Student: The target is a STAS/SEC14 domain-containing protein from Desulfuromonadales, possibly just one domain of it.

Target sequence: MSVVFTGTYVEAHSRGEKSLKTAMQLWLEITRVCTEHNCYKVLGIAESTRGMPTLDAVEHQNLFKDLAIDQYYKVAWVELNPEEMTSVRFLETFIRNRGLIHAHLFADVDEARCWLLDESSEQDKNNPTLMPPIDT

Starting nanobody: QVQLQESGGGSVQAGGSLRLSCVASGSISSISIMDWYRQAPGKQRELVAGIFKDIPLSYGDFVKGRFTISRDNAKNTVYLQMDSLKPEDTAVYYCAAILLLGRGGRKQYWGHGTQVTVSS

Tutor: Every structure and binding effect we discuss is predicted by computer, and none is measured.

Student: Say we engineer I33S/L101I into the binder, numbering sequentially along each chain. I33 in CDR1 rests against target L28, and L101 in CDR3 grazes target A68 and I134. Gain, loss, or no real change in binding?

Tutor: A predicted loss, so the start remains the working design. S33 has no lasting contact, I101 stays peripheral, and binder K53 loses its salt bridge to target D66. Serine is probably too small and polar to cover L28, though either mutation could contribute.

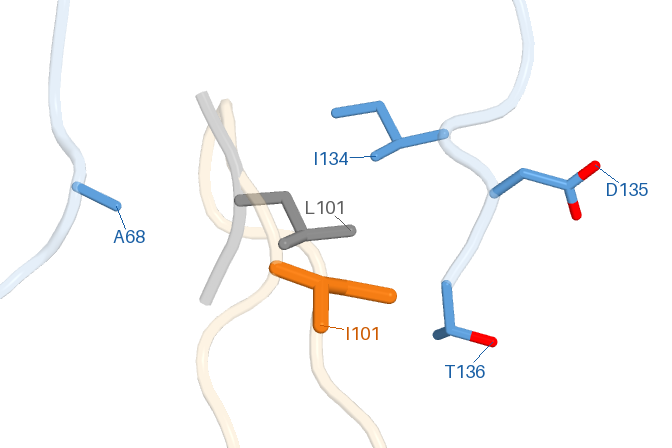
L101I near target A68, I134, D135 and T136, with the old side chain gray, the new one orange and target residues blue. Each close-up shows one of several predicted models, with close polar atoms joined by dashes; a bond that most other predictions lack is treated as absent in the text.

Student: In the model, does L101D/R106W tighten or loosen the complex? Besides replacing L101, it removes CDR3's R106, which touches and hydrogen-bonds to target T35 but lies near the like charge of target R32.

Tutor: It loosens the modelled complex greatly, leaving no dependable pose. A new negative charge or the bulky tryptophan could be responsible.

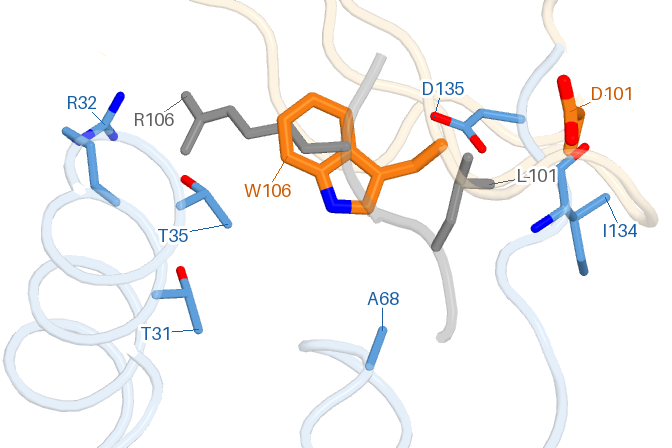
L101D/R106W overlaid on the earlier pose, near target T31, R32, T35, A68 and I134.

Student: Y59 in CDR2 hydrogen-bonds to target R32. How does Y59D bind compared with the working design?

Tutor: Far more weakly, by prediction, with no reliable placement. Aspartate might seem a natural partner for arginine, but it probably lacks tyrosine's reach and broad ring.

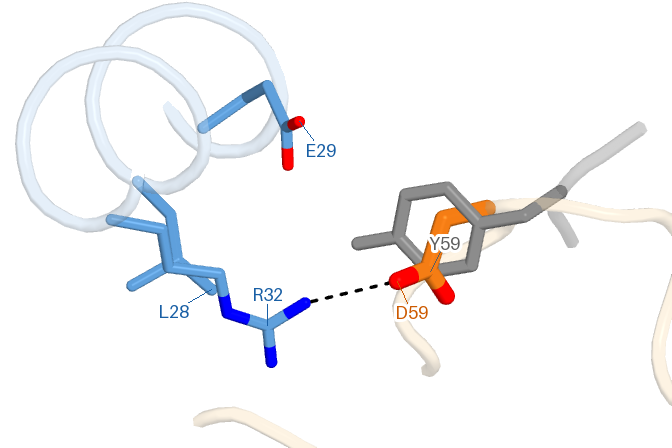
Y59D beside target L28, E29 and R32.

Student: D35 in CDR1 forms a salt bridge with target R32. Should we expect a gain, a loss or no real change from D35N?

Tutor: No real change is predicted, and we keep D35. N35 makes no persistent contact, the pose shifts, and binder R106 no longer sits near R32. Relief of that repulsion may offset the lost bridge.

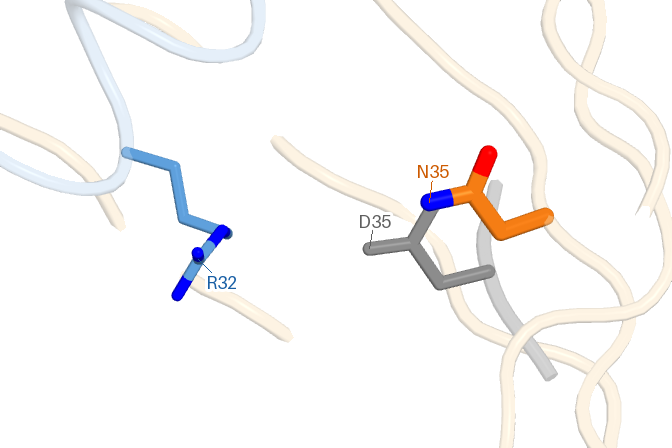
D35N beside target R32.

Student: In CDR3, L101 skims the target, and G104 hydrogen-bonds through its backbone to target Y40. Does L101Y/G104L tighten or loosen the complex?

Tutor: The computed complex is much looser, with no trustworthy pose. The added bulk may disturb this loop's shape, but we cannot assign that to either mutation.

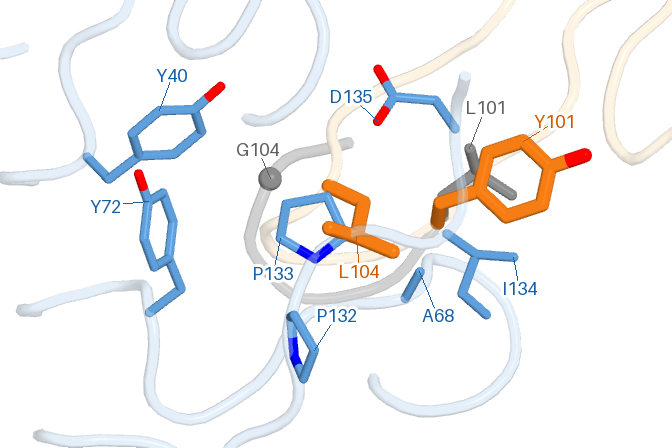
L101Y/G104L overlaid on the earlier pose, near target Y40, A68, Y72 and I134.

Student: R103 in CDR3 lies against target Y72 and M131, and its backbone hydrogen-bonds to target D70. How does R103V compare?

Tutor: It is predicted to bind far more weakly, and its placement is uncertain. Valine branches close to the backbone, which may hinder the loop shape needed to reach D70.

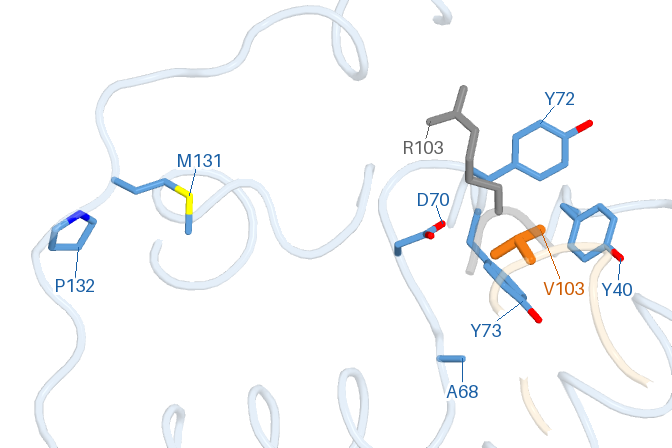
R103V near target Y40, D70, Y72, Y73 and M131.

Student: Say we introduce G102R, where CDR3's glycine only brushes target A68 and D70. Gain, loss, or no real change?

Tutor: A predicted gain, so this candidate becomes the working design. R102 still only brushes those residues, while binder Y59 gains packing and a hydrogen bond with target E29. Positive charge near D70 may help, but the local contacts don't explain the gain.

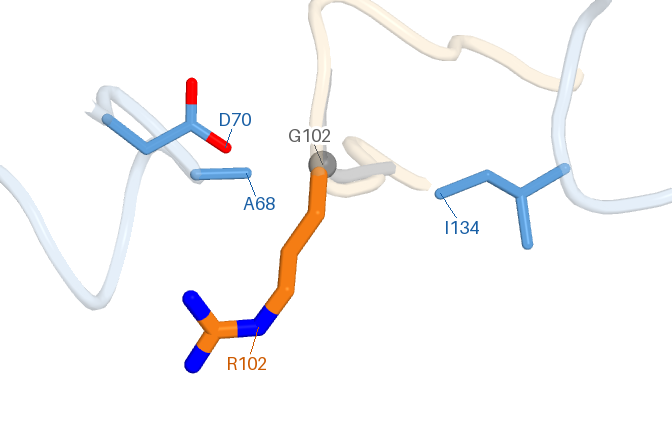
G102R near target A68, D70 and I134.

Student: Does D35G, at the CDR1 aspartate that pairs with target R32, tighten or loosen the complex?

Tutor: It loosens it sharply in the model, and no convincing pose emerges. Since asparagine is tolerated, lost charge alone is an unlikely explanation. Glycine may leave a gap beside R32 or make the binder's strand too flexible.

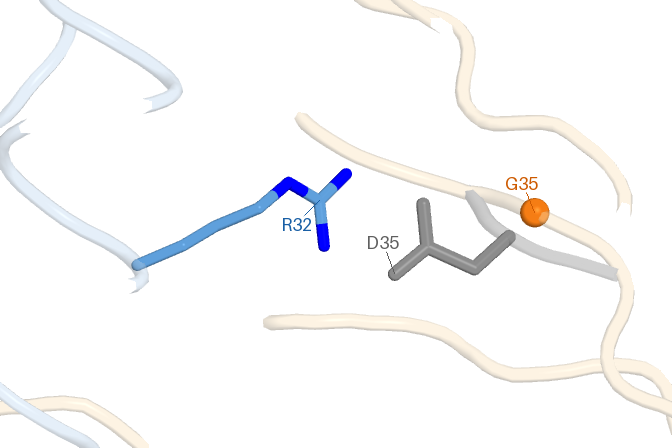
D35G overlaid on the earlier pose, beside target R32.

Student: How does L101D/G104R bind? In the working design, L101 grazes target A68 and the G104 backbone bonds to target Y40.

Tutor: Far more weakly, the model says. The pose shifts, D101 stays marginal, and R104 has no stable contact. CDR2 also loses packing against target K21, M24 and L28. L101D appears in another much weaker candidate, which makes it a suspect, but it is never tested alone.

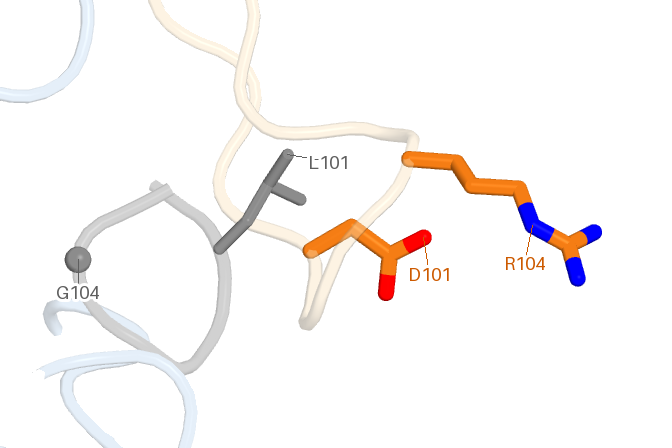
L101D/G104R, with the old binder overlaid on the new pose and no target residue close enough to draw.

Student: Suppose we make S32D/I33T in CDR1, where S32 lightly touches target D66 and I33 leans on target L28. Gain, loss, or no real change?

Tutor: A computed loss. D32 remains at the edge of D66, and T33 only skims L28. CDR2 gains backbone hydrogen bonds to target K21 and Q25, but binder L57 leaves L28. Repulsion between the aspartates and poorer cover for that leucine are both plausible causes.

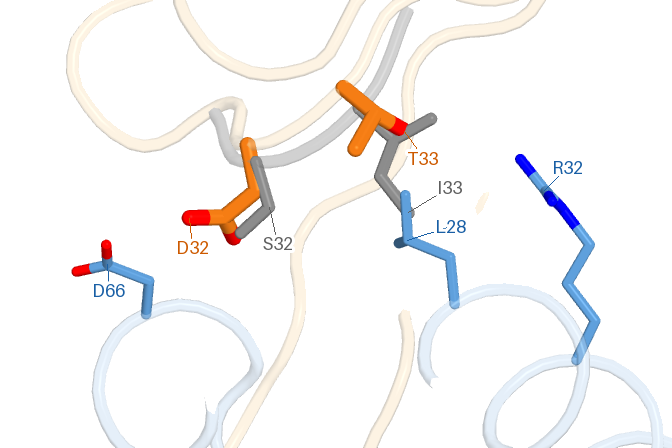
S32D/I33T near target L28, R32 and D66.

Student: Does G104E/R106L tighten or loosen the complex? These CDR3 residues currently hydrogen-bond to target Y40 and T35, respectively.

Tutor: The predicted complex loosens greatly and has no well-defined pose. Leucine's side chain cannot hydrogen-bond to T35, and glutamate adds a negative charge to the loop. Either might matter.

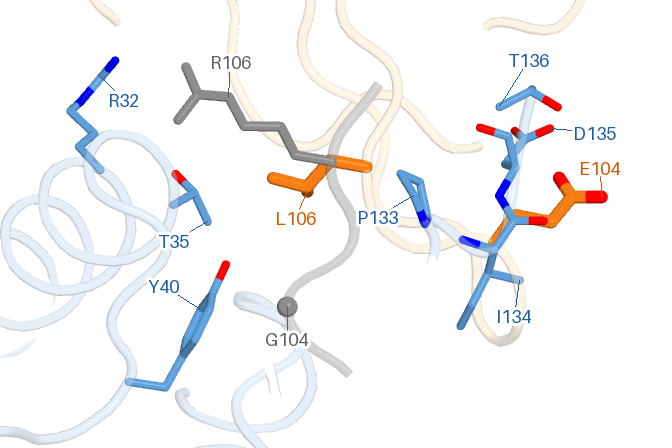
G104E/R106L overlaid on the earlier pose, near target R32, T35, Y40 and D135.

Student: K53 in CDR2 touches target M24 and D66, forming a salt bridge with D66. How does K53M compare with the working design?

Tutor: Its predicted binding is far weaker, without a dependable pose. Methionine keeps a long, flexible chain but has no charge, which suggests that the attraction to D66 matters.

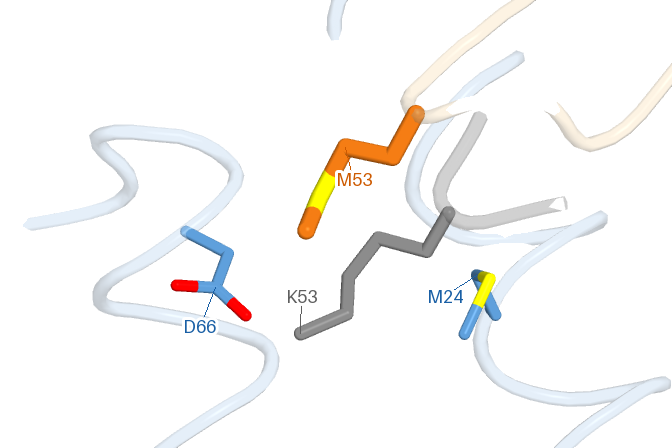
K53M beside target M24 and D66.

Student: Say we engineer R103G, where the arginine rests on target Y72 and its backbone bonds to target D70. Gain, loss, or no real change?

Tutor: A gain in the model, and it joins the working design. G103 keeps the D70 bond, binder R102 settles against target A68, and the backbone bond to target Y40 passes from binder G104 to G105. So the arginine side chain is dispensable here. Glycine probably lets the loop adjust in a way valine cannot.

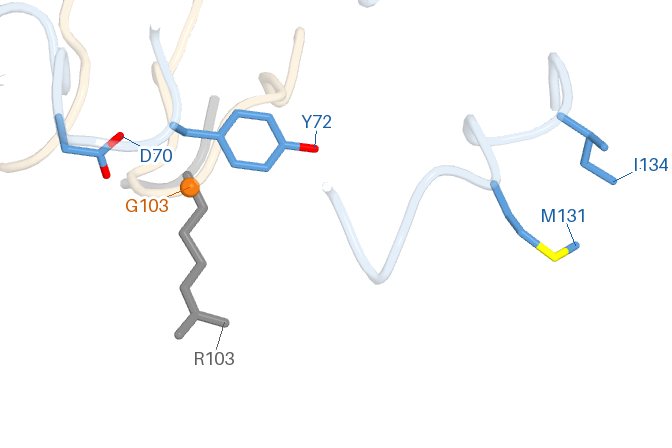
R103G near target D70, Y72, M131 and I134.

Student: G104 now just brushes target Y40 and Y72, while R106 still touches and hydrogen-bonds to target T35. Does G104S/R106N tighten or loosen the complex?

Tutor: It tightens the modelled complex, and both mutations carry forward. S104 grazes Y72, while N106 keeps the T35 contacts and adds a backbone hydrogen bond to Y40. Binder I98 now lies against target R32 and T35, and binder L57 trades target Q25 and L28 for M24. A compact polar residue at 106 may let CDR3 sit closer, though neither mutation is isolated.

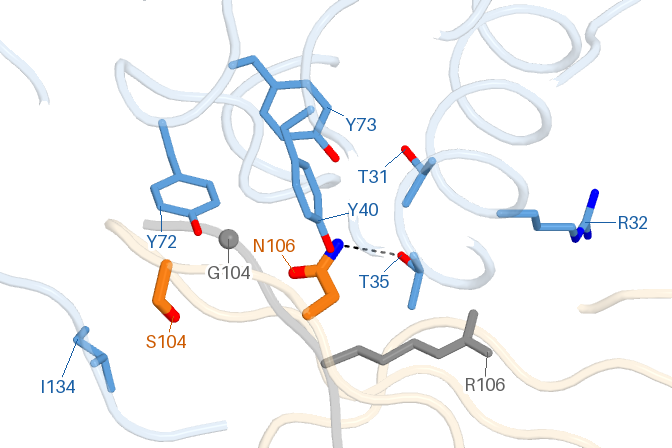
G104S/R106N near target T31, R32, T35, Y40 and Y72.

Student: How does S104R bind, given that this CDR3 serine makes only glancing contact with target Y72?

Tutor: About as the working design does, by prediction, so serine stays. R104 also just grazes Y72. This loop evidently has room for a large side chain there, so the earlier losses involving 104 may reflect the accompanying mutations or the older loop.

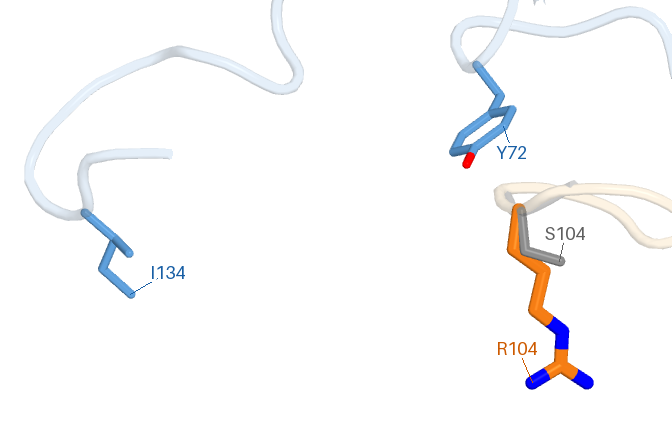
S104R near target Y72 and I134.

Student: Suppose we make K53R, where CDR2's lysine touches target D66 and forms a salt bridge with it. Gain, loss, or no real change?

Tutor: No real change is computed, and lysine stays. R53 preserves the bridge. Set beside the methionine result, this suggests that positive charge matters more than exact shape.

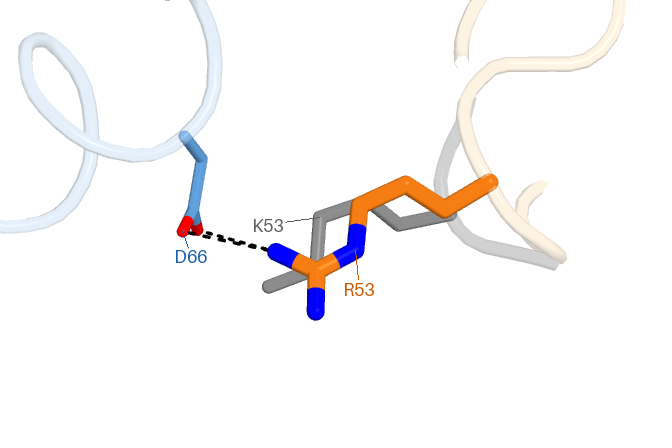
K53R beside target D66.

Student: D54 in CDR2 has no consistent contact with the target. Does D54L tighten or loosen the complex?

Tutor: Neither; the modelled binding is about the same, and D54 stays. L54 makes no regular contact either, so its hydrophobic side chain presumably finds nothing to cover.

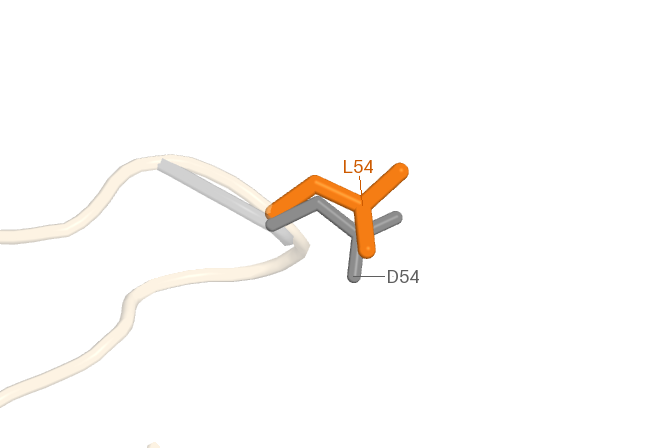
D54L, with no target residue close enough to draw.

Student: Which design comes out best overall?

Tutor: The one carrying G102R/R103G/G104S/R106N, all in CDR3. It is predicted to bind far better than the start, with a confidently modelled interface.

Final nanobody: QVQLQESGGGSVQAGGSLRLSCVASGSISSISIMDWYRQAPGKQRELVAGIFKDIPLSYGDFVKGRFTISRDNAKNTVYLQMDSLKPEDTAVYYCAAILLLRGSGNKQYWGHGTQVTVSS

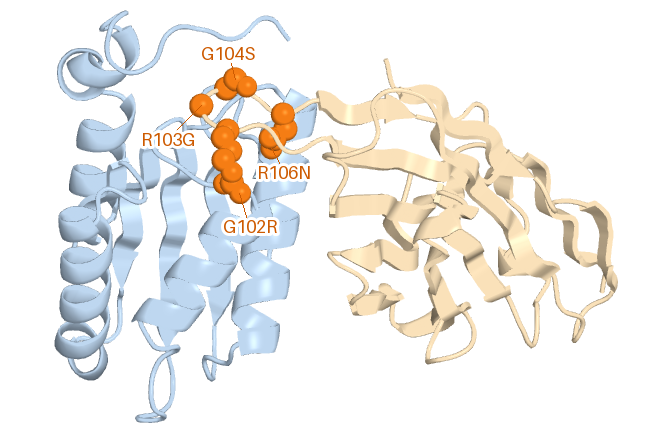
The final complex, with the target pale blue, the binder pale orange and side chains that differ from the start as orange spheres.

Student: So what does this target want from a binder?

Tutor: The predictions favor hydrophobic cover for the target's helical residues M24, L28 and L67, supplied by binder I33, F52, I55, L57 and L100. Target R32 is surrounded by binder D35, L47, Y59 and I98. There the model favors tyrosine at 59 and aspartate or asparagine at 35. For target D66, it favors lysine or arginine at binder 53.

In CDR3, the favored arrangement has R102 against target K65 and A68, hydrogen-bonding to the K65 backbone. Glycine at 103 bonds through its backbone to target D70, and a compact, polar N106 engages target T35 and Y40. Binder positions 54 and 104 tolerate the single mutations tried, without benefit.

The predictions argue against glycine at binder 35, methionine at 53, aspartate at 59 and valine at 103. More tentatively, because these occur only in paired mutations, they disfavor small polar residues at 33, aspartate at 101 and large hydrophobic residues at 106.